Client: Which surface of the target does this nanobody cover? The target is a DUF952 domain-containing protein from Hyphomicrobiales.

Target: MTGDVYKILPRDIWQAFSTEGELRLHGVDARDGFVHLSAADQLQETLQLHFAGHDNLVVAAFAVDGLGEGLRWEASRNGVAFPHYYGVLGMAQVTAHFDISHGPAGHVLPDALTQRIA

Starting nanobody: QVQLQESGGGLVAAGGSLRLSCAASGNTFWIGIMGWYRQAPGKERELVASIMNNGSTKYADSVKGRFTISRDNAKNTVYLAMASLKPEDTAVYYCAAYETGYDDDDGTGPSDMDYWGQGTQVTVSS

This is the structural model for those sequences.
């Protein structure tokens, strides 16, 4: 039940990913040349630090086993290892997705996601 | 791409106040940190103040208590309220923005910034 990594996406990028079947690199992914992902215990802090004030987000889940050798755990924020994917993510690799809204107190995660990352 | 437009610079007497503004336009979704840097003649560009999307701020020691950075996320605009100005605050002030996300930390040096404004002159007369 563990072993998923997560991608926070704006809804328009999620929709393009769904239509095209592959995720194009945007933002810091384009800057760095790999896909930045989050572990379950990294997702909420990442939302708070870098996505504050953004609504219409989608969190997509990917199984670690489904990503293979392209997935690397590399030191980043505070020296902690974060999952980075060196390759092209495909829609077929998505195991679940969750709509994230943003209220006055911050992001509102659906119960299904909260239970997954707990 | 992102464009940054500064305004509010000028000449002011020591002890006076100015308020700088910087509006970001273009593909601003990925902008996670905005800030103000300054460069005096013959000196390196240095951080004055920065602000993250979550409201966290950093200040150079030389401006703490006198300058306040703020951000209006709806307008993609950052402000620098400068009070108790001193002649040593004289510099060109640059707005800057950094695309952040995911596992980036909250530290910013001048070499980290992705976008720069044209700069606005602030001159503090004695």
């Amino acid at each position: 039940m563990t072993g998923d990594v997560y991608k926070i996406l704006p809804r328009d990028i999620w929709q393009a990913f769904s239509t095209e079947g592959e995720l194009r690199l945007h933002g810091v992914d384009a800057r760095d040349g790999f896909v930045h992902l989050s572990a379950a215990d990294q997702l909420q802090e990442t939302l708070q630090l870098h996505f504050a004030g953004h609504d219409n987000l989608v969190v997509a889940a990917f199984a670690v086993d489904g990503l293979g050798e392209g997935l690397r755990w590399e030191a980043s924020r505070n020296g902690v290892a974060f999952p980075h994917y060196y390759g092209v993510l495909g829609m077929a690799q998505v195991t679940a997705h969750f709509d994230i809204s943003h209220g006055p107190a911050g992001h509102v995660l659906p119960d299904a996601l909260t239970q997954r990352i707990a | 791409q992102v464009q940054l437009q500064e305004s509010g610079g000028g000449l002011v007497a020591a002890g006076g106040s100015l308020r700088l503004s910087c509006a970001a336009s273009g593909n601003t979704f990925w902008i996670g940190i905005m800030g103000w840097y300054r460069q005096a003649p013959g000196k390196e560009r240095e951080l004055v103040a920065s602000i993250m999307n979550n409201g966290s701020t950093k200040y150079a020691d030389s401006v703490k208590g006198r300058f306040t950075i703020s951000r209006d996320n709806a307008k993609n605009t950052v402000y620098l309220a400068m009070a108790s100005l001193k002649p040593e605050d004289t510099a060109v002030y640059y707005c800057a923005a950094y695309e952040t996300g995911y596992d980036d930390d909250d530290g910013t040096g001048p070499s980290d910034m992705d976008y720069w404004g044209q700069g606005t002159q602030v001159t503090v007369s004695s």

Consultant: It covers a patch of helices, strands and loops, where hydrophobic side chains mingle with histidines and positive charges. All structures and binding outcomes here are computed, and none comes from an assay. Numbering runs sequentially along each chain, without an antibody scheme.

Client: Round one is Y102R, in the binder's CDR3. What happens?

Consultant: The tyrosine lies against target K7, I8, V28, H36, T46 and F51, hydrogen-bonding to K7 and the I8 backbone. The variant is a poorer predicted binder, so the start remains the current lead. Arginine keeps only the V28 packing and approaches target R31 and R77, probably adding repulsion to lost contact.

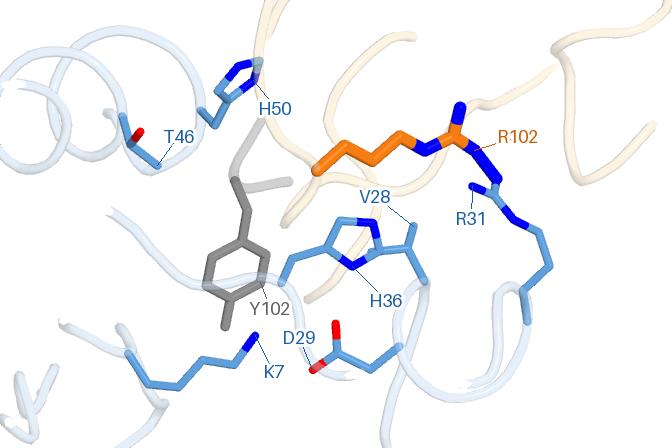
Binder Y102R, with the old side chain gray, the new one orange, and target residues including K7, V28 and R31 blue. These views use one predicted model apiece and draw its polar contacts as dashes; the text goes by what most predictions agree on, which may be fewer bonds.

Client: What about Y102K?

Consultant: It replaces the same well-surrounded tyrosine. Predicted binding is about unchanged, and Y102 stays. Lysine touches target V28 and H36 and, although near R31, forms a salt bridge with D32 that may offset the lost ring.

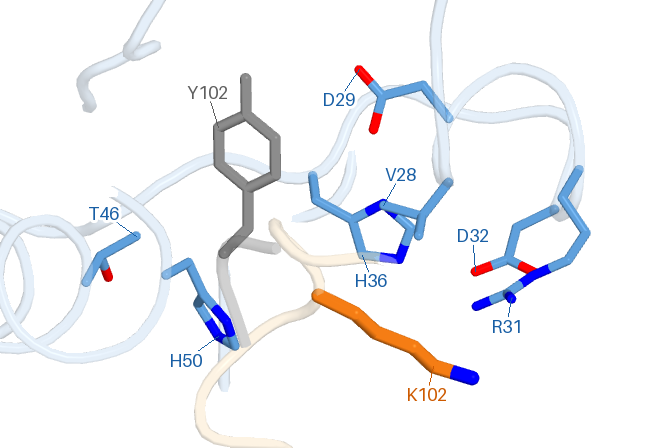
Y102K among target V28, R31, D32 and H36.

Client: How do F29Y, W30Y and M52L fare together?

Consultant: In CDR1, F29 contacts target P10, F51, H54 and L57, while W30 meets P10, H26, G27 and F51. In CDR2, M52 touches target L49. The combination is a far poorer predicted binder and is dropped. No reliable pose emerges, so contacts cannot explain the loss, and no single substitution can be blamed.

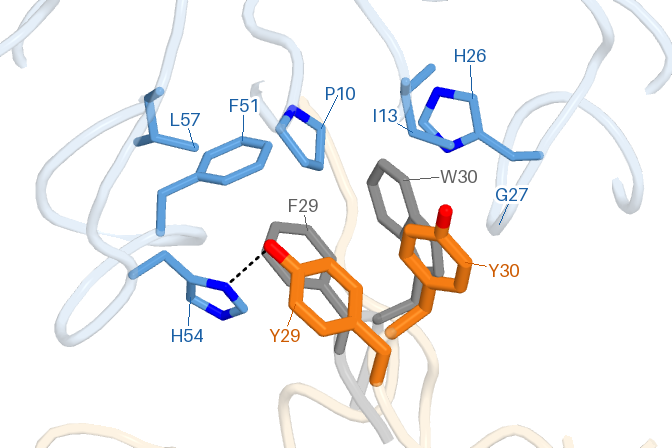
F29Y and W30Y with target P10, H26, F51 and L57.

Client: And Y98W, in CDR3?

Consultant: Y98 only grazes target R31. The variant is a comparable predicted binder and is not kept. Tryptophan rests more fully against R31, apparently to little benefit.

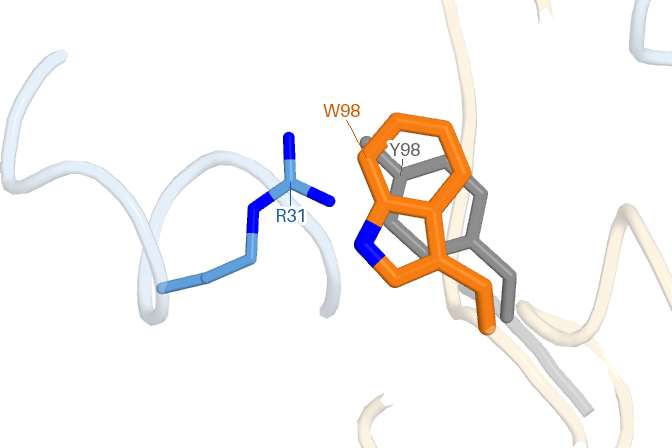
Y98W beside target R31.

Client: Round five combines N53L, T100I and G101N. What follows?

Consultant: N53, in CDR2, brushes target H50, A52 and H54. In CDR3, T100 hydrogen-bonds to target H50, and G101 skims V28 and H50. This design is a better predicted binder and becomes the current lead. I100 lies against target H50 and F51, while binder L53 and N101 make only light contact. Binder E99 gains contacts with target G27 and V28, and W30 loses its contact with F51. The added hydrophobic packing may help, but the three substitutions cannot be separated.

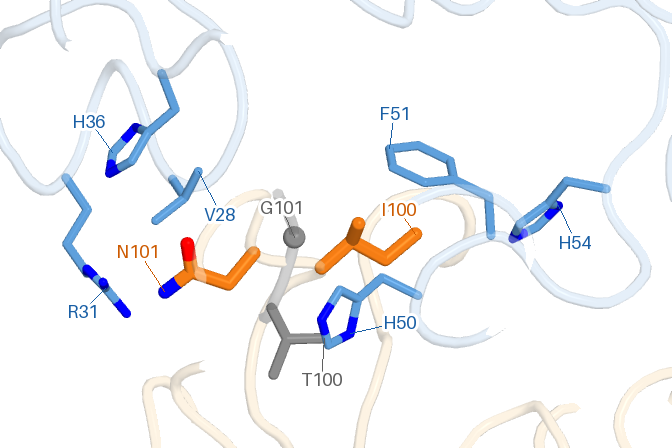
T100I and G101N near target V28, H36, H50 and F51.

Client: What does W30N do to that design?

Consultant: W30 now spans target P10, I13, H26 and G27. Replacing it gives a far poorer predicted binder, so tryptophan stays. There is no dependable pose to inspect, but asparagine is plausibly too small and polar to cover that patch.

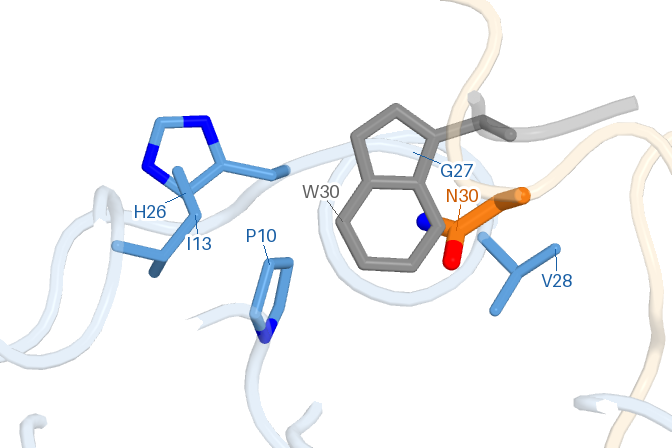
W30N with target P10, I13, H26 and G27.

Client: And Y102M?

Consultant: In the current lead, Y102 contacts target K7, I8, V28, H36 and F51 and hydrogen-bonds to the I8 backbone. The methionine version, a far poorer predicted binder, is discarded. It reaches target H36, T46 and F51 but loses K7, I8 and V28, suggesting that hydrophobicity alone is insufficient here.

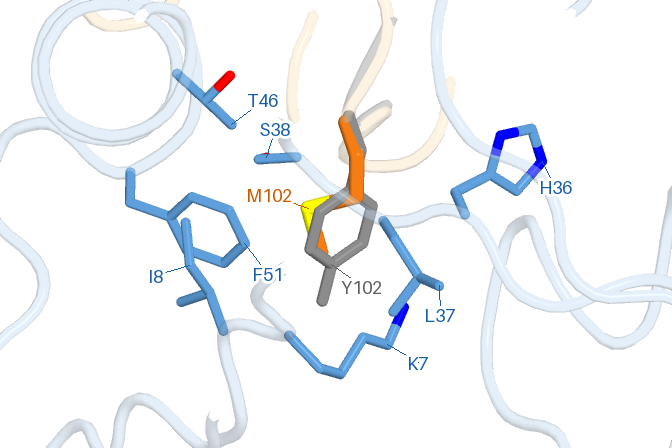
Y102M among target K7, I8, H36, T46 and F51.

Client: What comes of D105A, further along CDR3?

Consultant: D105 lies against target R77 and forms a salt bridge with it. With alanine the design is a poorer predicted binder, so aspartate remains. A105 merely brushes target E45, L49, N78 and F82, and neighboring hydrogen bonds rearrange. Losing the charge pair is the likely cost.

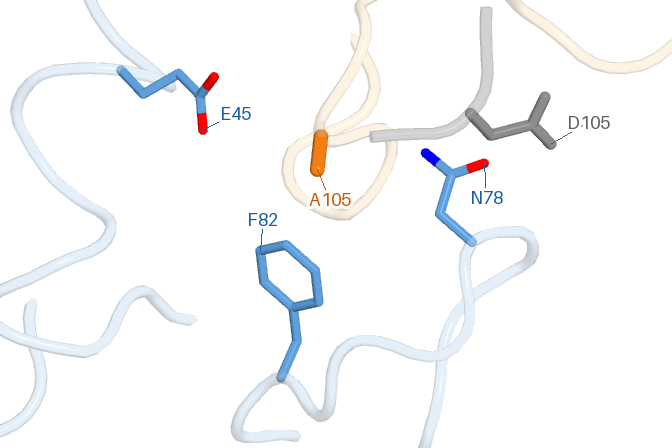
D105A near target E45, N78 and F82, with the old binder laid onto the new pose.

Client: How about L53Y?

Consultant: L53 lightly touches target H50, F51, A52 and H54. The result is a poorer predicted binder, and leucine stays. Tyrosine presses against target G53 and H54, but binder F29 loses its contact with target F51 and its backbone hydrogen bond to H54. The bulkier ring may gain contact at its neighbor's expense.

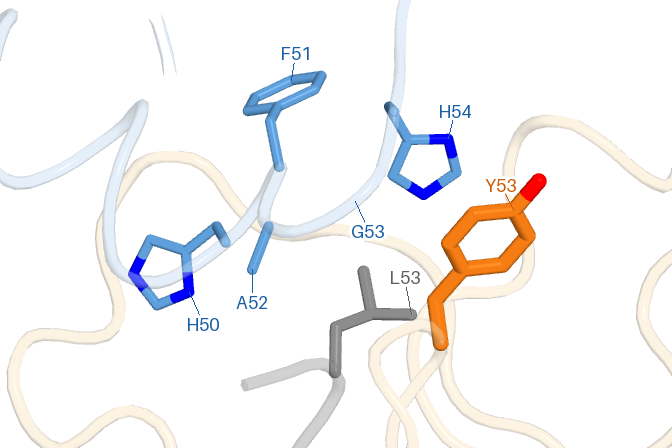
L53Y beside target A52, G53 and H54.

Client: Round ten is Y102W. What does it show?

Consultant: Tyrosine sits between target K7, I8, V28, H36 and F51, bonded to the I8 backbone. Tryptophan makes a far poorer predicted binder and is not adopted. It retains most of those neighbors but loses I8 entirely, while hydrogen bonds from binder D103 and D104 shift. The site seems to suit tyrosine's shape and hydroxyl more than aromatic bulk.

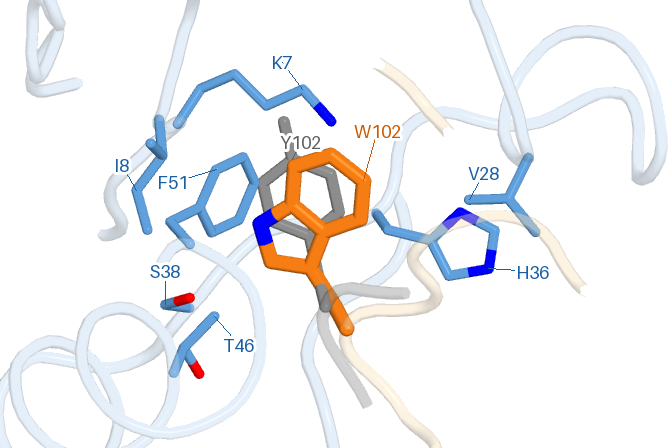
Y102W among target K7, I8, V28, H36 and F51.

Client: What about I100S, Y102S and D104L together?

Consultant: I100 contacts target H50 and F51, Y102 reaches K7 and I8, and D104 hydrogen-bonds to target S76 and N78 while touching F82. This is a far poorer predicted binder, so the current lead holds. S100 bonds to target H50, S102 to the L37 backbone, and L104 meets E45, T46, L49 and F82. These contacts probably cannot replace those lost, though each substitution's share is unknown.

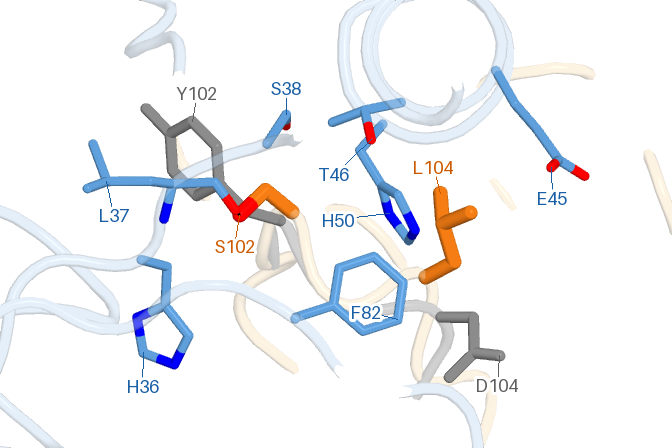
Y102S and D104L with target L37, E45, T46 and F82.

Client: And I100Y alone?

Consultant: Isoleucine rests on target H50 and F51. Exchanging it yields a far poorer predicted binder, so I100 is retained. Tyrosine contacts target L49 and H50, leaving F51, and binder E99 loses its hold on target G27 and V28. The ring may shift this stretch of CDR3.

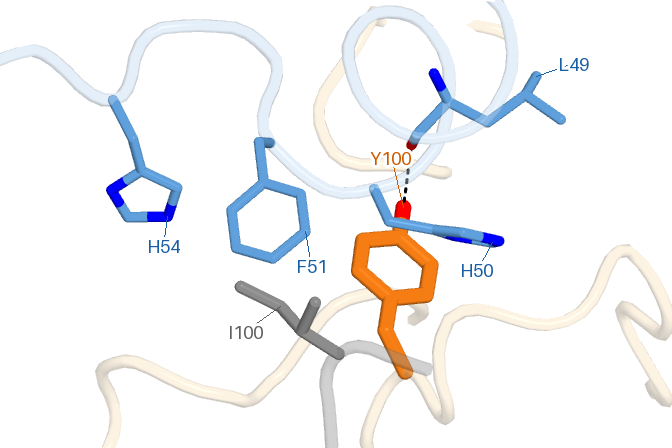
I100Y near target L49, H50 and F51.

Client: What happens with Y98R?

Consultant: Y98 still makes only glancing contact with target R31. The arginine variant is a better predicted binder and takes over as the current lead. R98 sits near target R31 and R77, where like charges should repel. Binder D103 and D104 gain packing with target S76 and V80 respectively, but the contacts do not clearly explain the improvement.

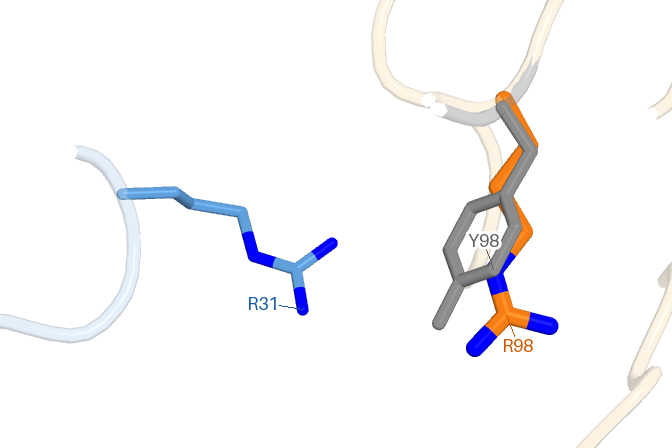
Y98R beside target R31.

Client: How do I100E, N101I and D105S fare?

Consultant: I100 covers target H50 and F51, N101 skims T46 and H50, and D105 pairs with R77. Together the substitutions make a far poorer predicted binder, and none is kept. No trustworthy pose results. Losing both hydrophobic packing and a salt bridge would fit earlier rounds, but the cause is not isolated.

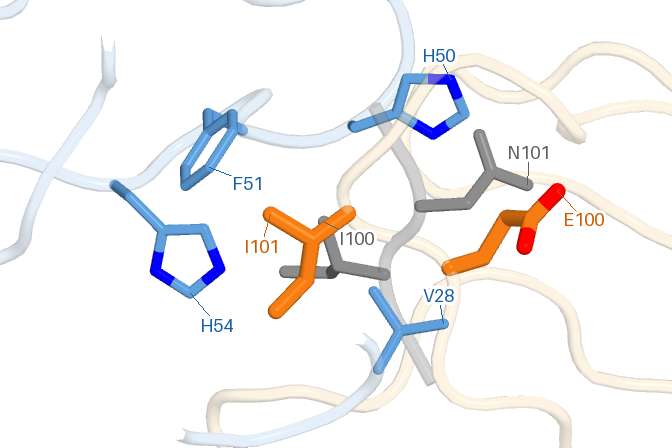
I100E and N101I with target V28, H50 and F51.

Client: And E99F, also in CDR3?

Consultant: E99 touches target G27 and hydrogen-bonds to the V28 backbone. Phenylalanine gives a better predicted binder, which becomes the current lead. Its ring lies across target G27, V28 and R31, and this broader packing probably outweighs the lost hydrogen bond.

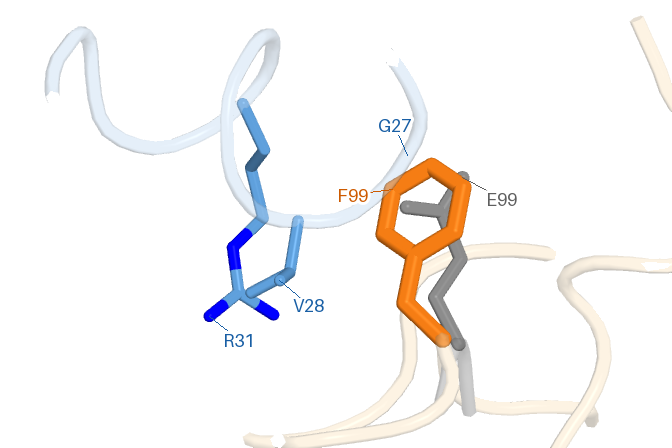
E99F against target G27, V28 and R31.

Client: Which design comes out best overall?

Consultant: The one carrying N53L, Y98R, E99F, T100I and G101N. It is a far better predicted binder than the start, with a confidently modelled interface.

Final nanobody: QVQLQESGGGLVAAGGSLRLSCAASGNTFWIGIMGWYRQAPGKERELVASIMLNGSTKYADSVKGRFTISRDNAKNTVYLAMASLKPEDTAVYYCAARFINYDDDDGTGPSDMDYWGQGTQVTVSS

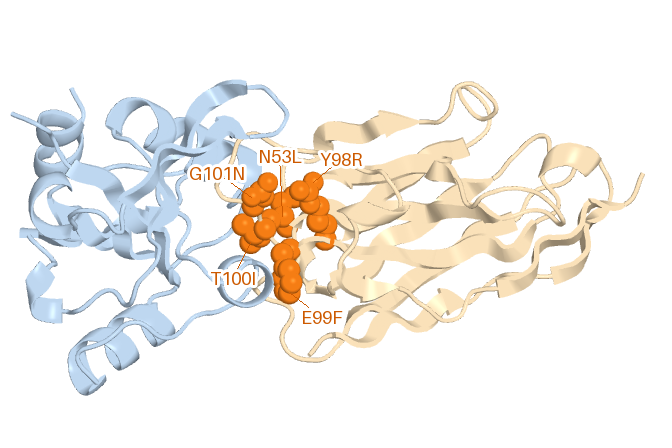
The final complex, with the target pale blue, the binder pale orange, and side chains that differ from the start as orange spheres.

Client: So what does this target want from a binder?

Consultant: The predictions favor an aromatic and hydrophobic core. In CDR1, F29 and W30 cover the surface around target P10. In CDR3, they favor phenylalanine at 99 over target G27, V28 and R31, compact isoleucine at 100 against H50 and F51, and tyrosine at 102 reaching K7 and the I8 backbone. Of the replacements tried at 102, only lysine holds level, in the starting design.

Acidic binder residues complete the modelled interface. D103 and D104 engage target S76 and F82, D105 and D112 pair with target R77, and D114 pairs with target R31. Arginine is favored at binder position 98, for unclear reasons.

The predictions discourage replacing W30 with a small polar residue, removing the D105 charge, placing bulky tyrosine at 53 or 100, and trading Y102 for arginine, methionine or tryptophan.